R71 is the residue to look at first on this target. It is an arginine on a helix, positively charged but long enough to offer a greasy flank, and its neighbors T64, S67, L68 and T72 line up beside it. Next to that helix lies a strand edge with a different character: F32, N36, F37, F38, Y39, D40 and Y41, mostly aromatic, with one acid. A binder here has to satisfy both surfaces at once.

The target is a reverse transcriptase-like protein from Chloroflexota, and the sequence shown may be one domain of it.

Target sequence: MSPEGRPIIRLLFDGGSRGNPGPGYGTYRVDFPEGNFFYDYLDFDRRMTSNEAEYQTLLTGLDTLLSLLQRTGKDPRDYKLEVLGDSALVLSQVSGAWKARNPRMRRLRDEVRERLSQFGEYELVQVPRSLSVRYLGH

The binder is a nanobody. Residues are counted sequentially along each chain, not by an antibody numbering scheme.

Starting design: QVQLQESGGGLVQAGGSLRLSCAASGSIFSSDFLGWYRQAPGKQREFVAISISSIIISAGSVKGRFTISRDNAKNTVYLQMNSLEPEDTAVYYCNVGRITRDYWGQGTQVTVSA

Structure prediction before any mutation:
Amino acid sequence: MSPEGRPIIRLLFDGGSRGNPGPGYGTYRVDFPEGNFFYDYLDFDRRMTSNEAEYQTLLTGLDTLLSLLQRTGKDPRDYKLEVLGDSALVLSQVSGAWKARNPRMRRLRDEVRERLSQFGEYELVQVPRSLSVRYLGH
Amino acid sequence: QVQLQESGGGLVQAGGSLRLSCAASGSIFSSDFLGWYRQAPGKQREFVAISISSIIISAGSVKGRFTISRDNAKNTVYLQMNSLEPEDTAVYYCNVGRITRDYWGQGTQVTVSA
Repeated sequence: MSPEGRPIIRLLFDGGSRGNPGPGYGTYRVDFPEGNFFYDYLDFDRRMTSNEAEYQTLLTGLDTLLSLLQRTGKDPRDYKLEVLGDSALVLSQVSGAWKARNPRMRRLRDEVRERLSQFGEYELVQVPRSLSVRYLGH
Repeated sequence: QVQLQESGGGLVQAGGSLRLSCAASGSIFSSDFLGWYRQAPGKQREFVAISISSIIISAGSVKGRFTISRDNAKNTVYLQMNSLEPEDTAVYYCNVGRITRDYWGQGTQVTVSA
């Protein structure tokens, strides 16, 4: 049963690279308030740092979620999005607790912020890596 | 580049069933939306069923009656349509959706007679 406020969608992400930099990969999972969910494994097929892979995994999950909502006639403004991850850098740069001095990181941060702003509410939640491993299998 | 060919449409009595097929040429990724849409004369196109990864979503008007599925070996997407009603009469389109671009088939006519 949905709460009296906005129904909550949860997005958990974890990205990495084989080497730093190296080939990037990631996994994300989206859970809906009704209990159904989807996830995907990503192979970016290019060199990136592990922080870039974290950002890109989050962006891909956000874009896929937003596209699903649009295609099913749903408005992201009707939802609260909880974003969960174990990347202190990504979550802190997106929240503004840390500056993104690297132009590439700043661009990624701004893209993530733009997607988050489409939801009625959002919250960034840092979670232990053990939770990421349990739910995503990393 | 993806090309889509629908088949399986036709005339059917109310209460009957049809299975639409959509043969895809080119690569379909796990990140792609697979969809069926329909358009009745004088109306806007509406979504019927969409699949992404492990999730399937159907329009309320067809929930429980229509099921989207995929055969990876044949690179083919299906729409199983049961308990058909005259209101289901439309041209049905197959869709592969990506963030930057959608691919559409030519459509197949489904006509449900009373």

In the starting model, the binder's F33 (CDR1) lies over T64, S67, L68 and R71, while its D102 (CDR3) forms a salt bridge with R71. From CDR2, I50, I52 and I57 also face the helix, I55 sits against F32 and F38 on the strands, and S53 and S54 hydrogen-bond to the backbone of Y39 and F37.

All of this is computed, not measured: the structures are predicted, and a model that scores those predicted interfaces supplies the changes in binding. Whether any of these designs really binds is unknown. Each round is compared with the reference, meaning the best design so far.

Round 1: S31K

S31K, in CDR1, comes out ahead in the prediction and joins the reference. The contacts don't really explain why. Serine makes only marginal contact with the target's D40, and the modelled lysine does little more. The one listed gain is elsewhere, where the binder's I50 now reaches L68. A positive charge near an aspartate is a plausible source of the benefit, but no salt bridge appears in this model.

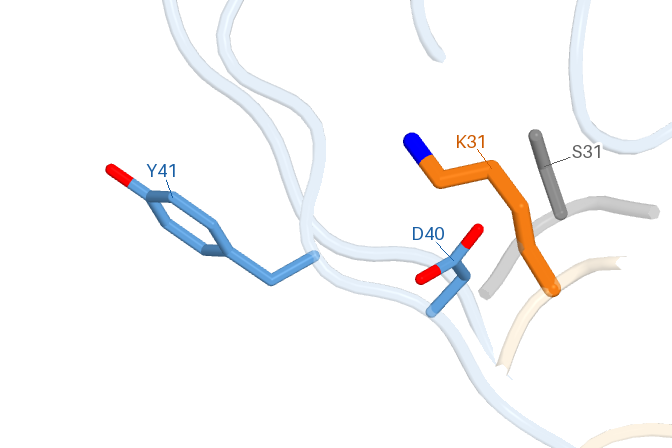
Close-up of S31K, with the old side chain in gray, the new one in orange and target residues D40 and Y41 in blue. Throughout, dashed lines are the polar contacts of just the one model drawn; the text follows the consensus of the predictions, so the two can differ.

Round 2: F33L + S53I

The pair F33L + S53I is predicted to bind much more weakly, so the reference stays as it is. Before the change, F33 covers T64, S67, L68 and R71 on the helix, and the S53 side chain hydrogen-bonds to the backbone of Y39. Afterwards, the model doesn't settle on a reliable placement for either new side chain, so there are no new contacts to interpret. Leucine lacks the aromatic ring and isoleucine can't make serine's hydrogen bond, so either loss could contribute. This round can't separate them.

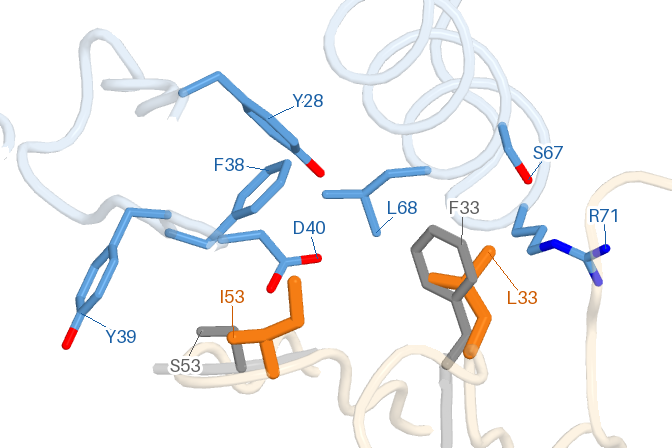
Close-up of F33L and S53I, with target residues Y28, F38, Y39, D40, S67, L68 and R71.

Round 3: I55L

I55L, in CDR2, is computed to be strongly favorable and is carried forward. The isoleucine sits against F32, N36 and F38 of the target. The leucine keeps N36 and F38, gives up F32 and gains F37. Both side chains are equally greasy and have the same number of atoms, so the likely difference is shape: leucine branches farther from the backbone and seems to suit this aromatic patch better.

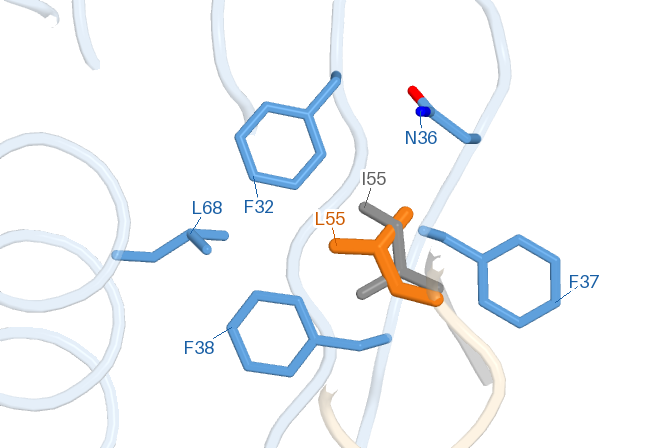
Close-up of I55L, with target residues F32, N36, F37, F38 and L68.

Round 4: S53L + I57M

With S53L + I57M, both in CDR2, the design is predicted to bind more tightly, and both substitutions enter the reference. S53 gives up its hydrogen bond to the Y39 backbone, and L53 rests on F38 and D40 instead. At position 57, methionine touches L68 just as isoleucine did.

Other parts of the binder shift too. K31 now forms a salt bridge with D40 and hydrogen-bonds to the Y41 backbone, and S54 hydrogen-bonds to the F37 backbone. On the other side of the ledger, a hydrogen bond from the R98 backbone to R71 disappears, as does I99's contact with D63. The new nonpolar contact with F38 may help, but the two substitutions came together and the credit can't be divided.

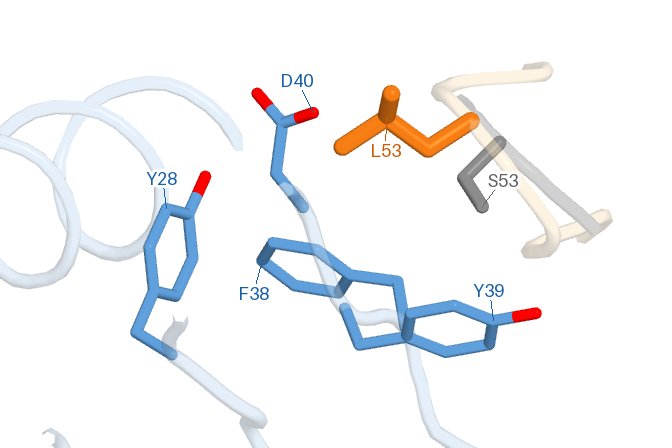
Close-up of S53L, with target residues Y28, F38, Y39 and D40.

Round 5: L53N

L53N falls behind in the prediction, and the reference keeps its leucine. Asparagine restores a side-chain hydrogen bond to the Y39 backbone but loses the contacts with F38 and D40. K31's hydrogen bond to the Y41 backbone and S54's to the F37 backbone go as well. A polar side chain probably gives up more beside F38 than its single hydrogen bond returns.

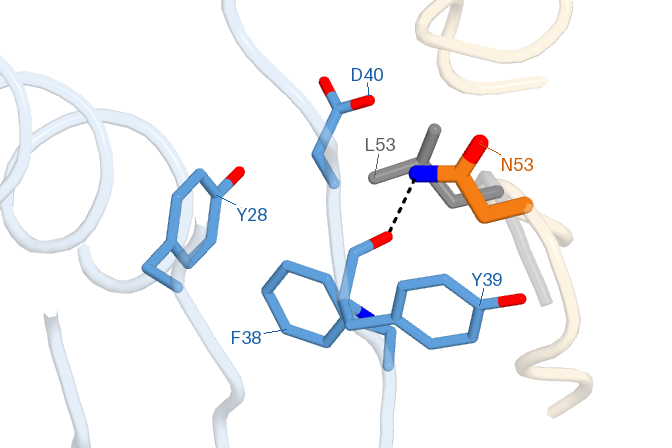
Close-up of L53N, with target residues Y28, F38, Y39 and D40.

Round 6: F33W

F33W makes almost no difference in the prediction, and the reference is unchanged. Tryptophan covers the same four helix residues as phenylalanine: T64, S67, L68 and R71. Around it, S54 picks up contact with Y39 while M57 loses L68. The larger aromatic ring system seems to do the same job as the smaller one, without a computed gain from its extra size.

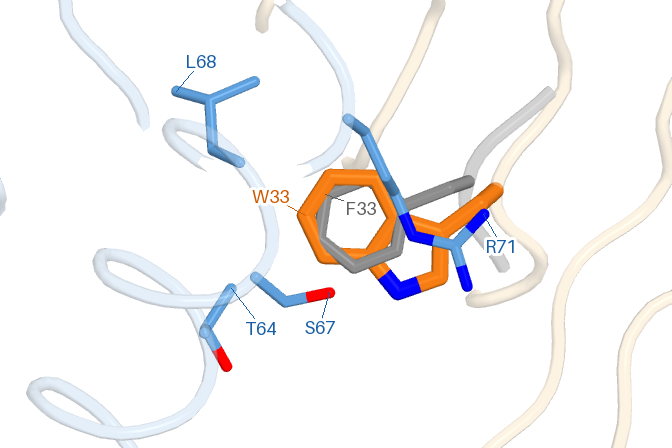
Close-up of F33W, with target residues T64, S67, L68 and R71.

Round 7: D102N

For D102N, in CDR3, the computed binding is about level with the reference, which stays in place. D102 holds R71 through a salt bridge. N102 has no charge, so it makes a hydrogen bond to R71 instead, and the R98 backbone adds another. Polar contact with the arginine survives, which may be why losing the charge costs so little here.

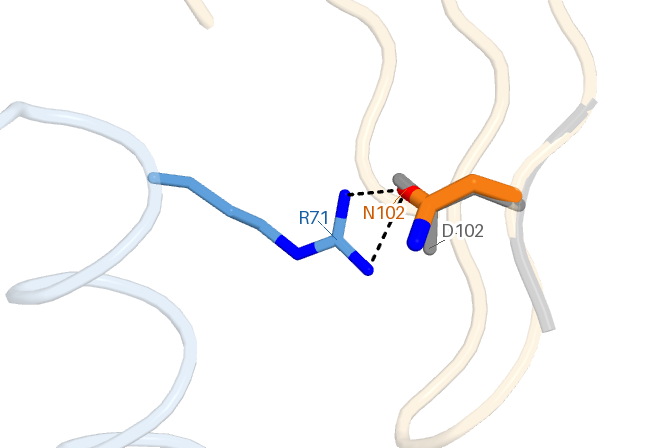
Close-up of D102N, with target residue R71.

Round 8: F33Y

F33Y is predicted to bind about as well as the reference, so nothing is carried forward. Tyrosine still lies against S67, L68 and R71. It no longer packs against T64, but its side chain hydrogen-bonds to that residue's backbone and also to S67. The ring is preserved and the added hydroxyl finds partners, yet those extra hydrogen bonds bring no computed advantage.

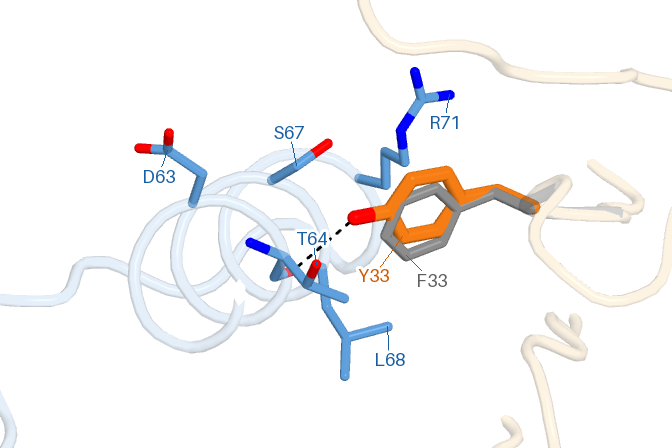
Close-up of F33Y, with target residues D63, T64, S67, L68 and R71.

Round 9: I50L + G97N

Together, I50L + G97N land far behind in the prediction, and the reference stands. In CDR2, I50 touches L68, R71 and T72, and L50 keeps L68 and T72 but drops R71. In CDR3, G97 makes only slight contact with R71, while N97 both touches it and hydrogen-bonds to it.

That apparent gain comes with losses: N95's hydrogen bond to R71, S54's to the F37 backbone, and L55's contact with F37. Replacing glycine with a bulkier side chain may disturb the neighboring contacts, but this pair alone can't show which substitution is responsible.

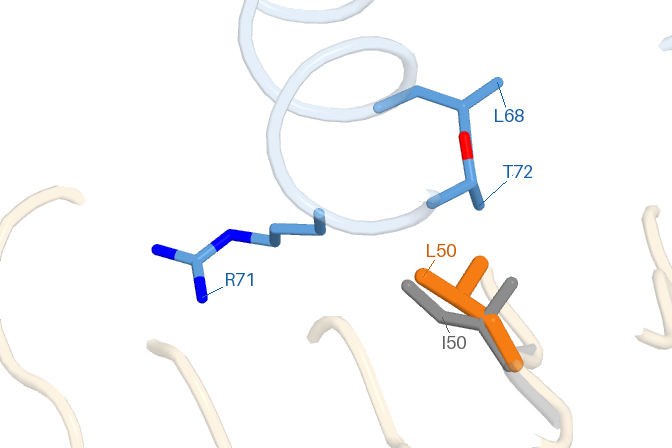
Close-up of I50L, with target residues L68, R71 and T72.

Round 10: F33V

F33V is computed to be strongly unfavorable, and F33 remains in the reference. Valine keeps only R71 of the four helix contacts. I52 gains L68 and S54 gains Y39, while L55 and M57 both lose L68. Valine is much smaller than phenylalanine and has no ring, so it probably leaves much of the helix surface uncovered.

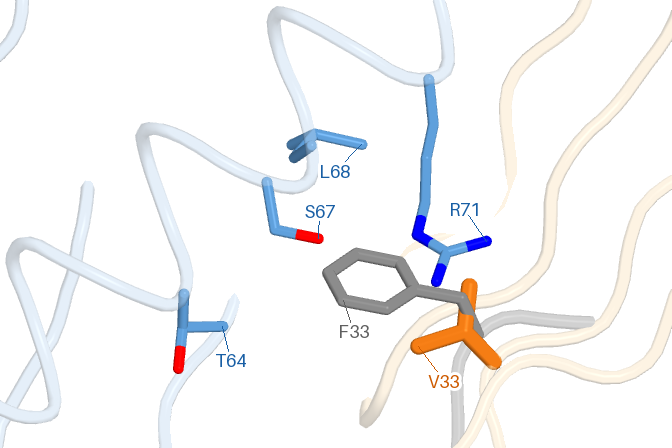
Close-up of F33V, with target residues T64, S67, L68 and R71.

Round 11: K31F

K31F is predicted to bind more weakly, and the lysine stays. In the reference, K31 touches D40, forms a salt bridge with it and hydrogen-bonds to the Y41 backbone. F31 has no steady contact with the target. I52 gains F38 and L68, and the R98 backbone gains a hydrogen bond to R71, but S54 loses its bond to the F37 backbone and L55 loses L68. The likeliest reason is simple: phenylalanine has no charge to offer D40.

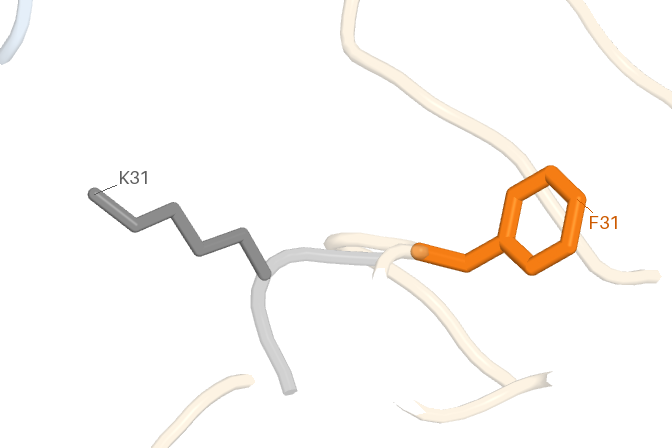
Close-up of K31F, with the old binder laid onto the new pose and no target residue close enough to be drawn.

Round 12: I50L + R98K

I50L + R98K comes out roughly even with the reference, which is kept. L50 again holds L68 and T72 and gives up R71. At position 98, lysine brushes R71 as lightly as arginine did. Since I50L is tolerated in this pairing, G97N becomes the likelier source of the trouble in round 9, although a combined effect can't be excluded.

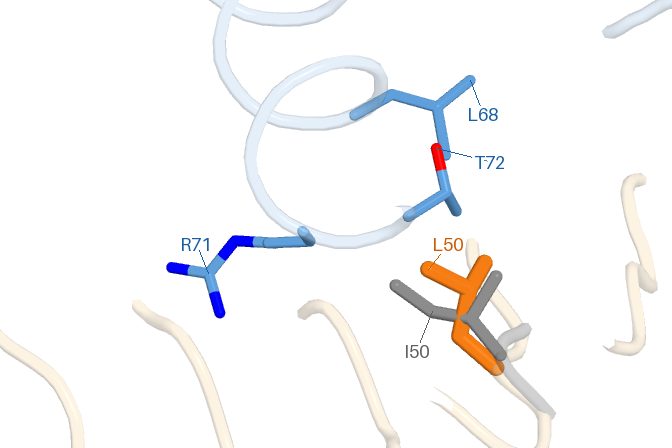
Close-up of I50L, with target residues L68, R71 and T72.

Round 13: L53T + L55I

The prediction puts L53T + L55I far behind, so both leucines stay in the reference. T53 keeps D40 but loses F38. I55 regains F32 and keeps N36 and F38, but loses F37 and L68. New contact between I52 and L68, and a hydrogen bond from the R98 backbone to R71, don't make up the difference. Less nonpolar contact is a reasonable explanation, though the two substitutions can't be scored separately here.

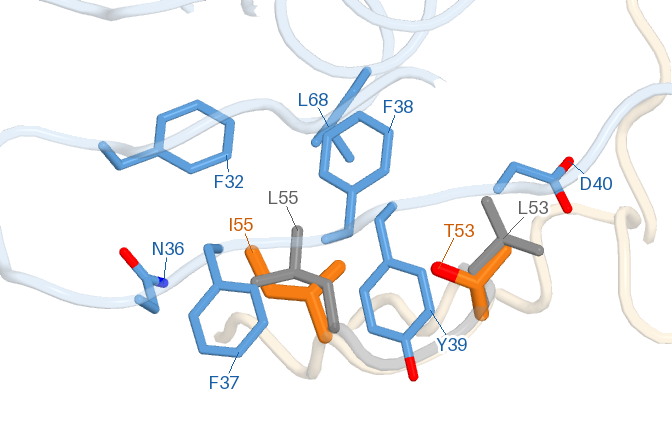
Close-up of L55I and L53T, with target residues F32, N36, F37, F38, Y39, D40 and L68.

Round 14: F33D

F33D is predicted to bind far more weakly, and the reference doesn't change. D33 does form a salt bridge with R71, but the broad contact with T64, S67 and L68 is gone. I52 gains L68, while M57 loses it, L55 loses F37, and S54 loses its hydrogen bond to the F37 backbone. A small charged side chain evidently can't replace an aromatic one in this model, even with an arginine in reach.

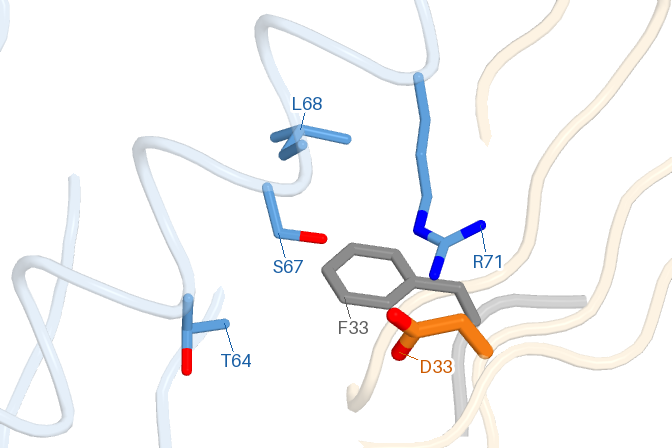
Close-up of F33D, with target residues T64, S67, L68 and R71.

Round 15: R98S

R98S leaves the computed binding essentially where it was, and R98 is retained. The arginine has only slight contact with R71. With serine, the residue's backbone hydrogen-bonds to R71, and I99 regains contact with D63. Two like charges facing each other offer little to lose, which fits the small effect.

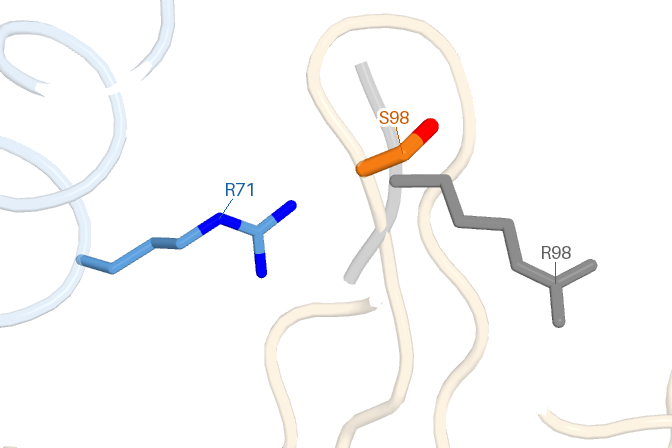
Close-up of R98S, with target residue R71.

Round 16: F33I

F33I is computed to be strongly unfavorable and is not carried forward. Isoleucine, like valine, keeps R71 but loses T64, S67 and L68. I52 moves into contact with T64 and L68, yet L55 loses L68 and S54 loses its hydrogen bond to the F37 backbone. Greasiness alone doesn't seem to be enough at this position; the flat aromatic ring is the probable missing piece.

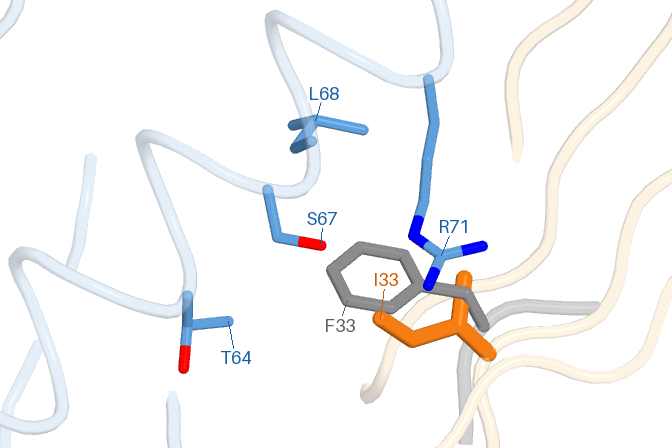
Close-up of F33I, with target residues T64, S67, L68 and R71.

The final design

The best design overall is the reference set in round 4, which carries S31K, S53L, I55L and I57M. It is predicted to bind far more tightly than the starting design, with a confidently modelled interface.

Final design: QVQLQESGGGLVQAGGSLRLSCAASGSIFSKDFLGWYRQAPGKQREFVAISILSLIMSAGSVKGRFTISRDNAKNTVYLQMNSLEPEDTAVYYCNVGRITRDYWGQGTQVTVSA

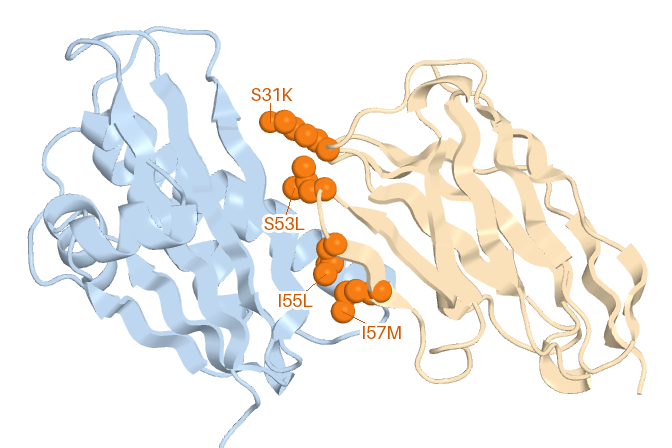
The whole final complex, with the target in pale blue, the binder in pale orange and the side chains that differ from the start as orange spheres.

What this target wants from a binder

The predictions favor an aromatic side chain at position 33, lying across T64, S67, L68 and R71. Phenylalanine, tryptophan and tyrosine are nearly interchangeable there, while valine, isoleucine and aspartate are all much worse. Leucine also fares badly, but only alongside S53I.

On the strand side, position 55 favors leucine against N36, F37 and F38; the swap from isoleucine is the clearest single gain. Position 53 favors leucine beside F38 and D40. Asparagine is worse there, and threonine fails in company with L55I, so polar replacements look like a poor choice. Position 31 favors lysine, whose charge suits D40; phenylalanine loses that partner.

R71 also wants a polar partner from CDR3, and either aspartate or asparagine at 102 serves. Position 98 is forgiving: serine changes little, as does lysine when paired with I50L. Position 50 accepts leucine in that same pairing, and position 57 touches L68 as either isoleucine or methionine, though the effect of I57M is never isolated. Be wary of adding a side chain at G97, with the caveat that G97N is only tested together with I50L.

The broader lesson is that one new bond doesn't guarantee a better design. N53, D33 and N97 each gain a polar contact in the model, and each belongs to a design predicted to be weaker. What the predictions favor is broad aromatic cover on the helix, leucines against the strand aromatics, and charge placed where D40 and R71 can meet it.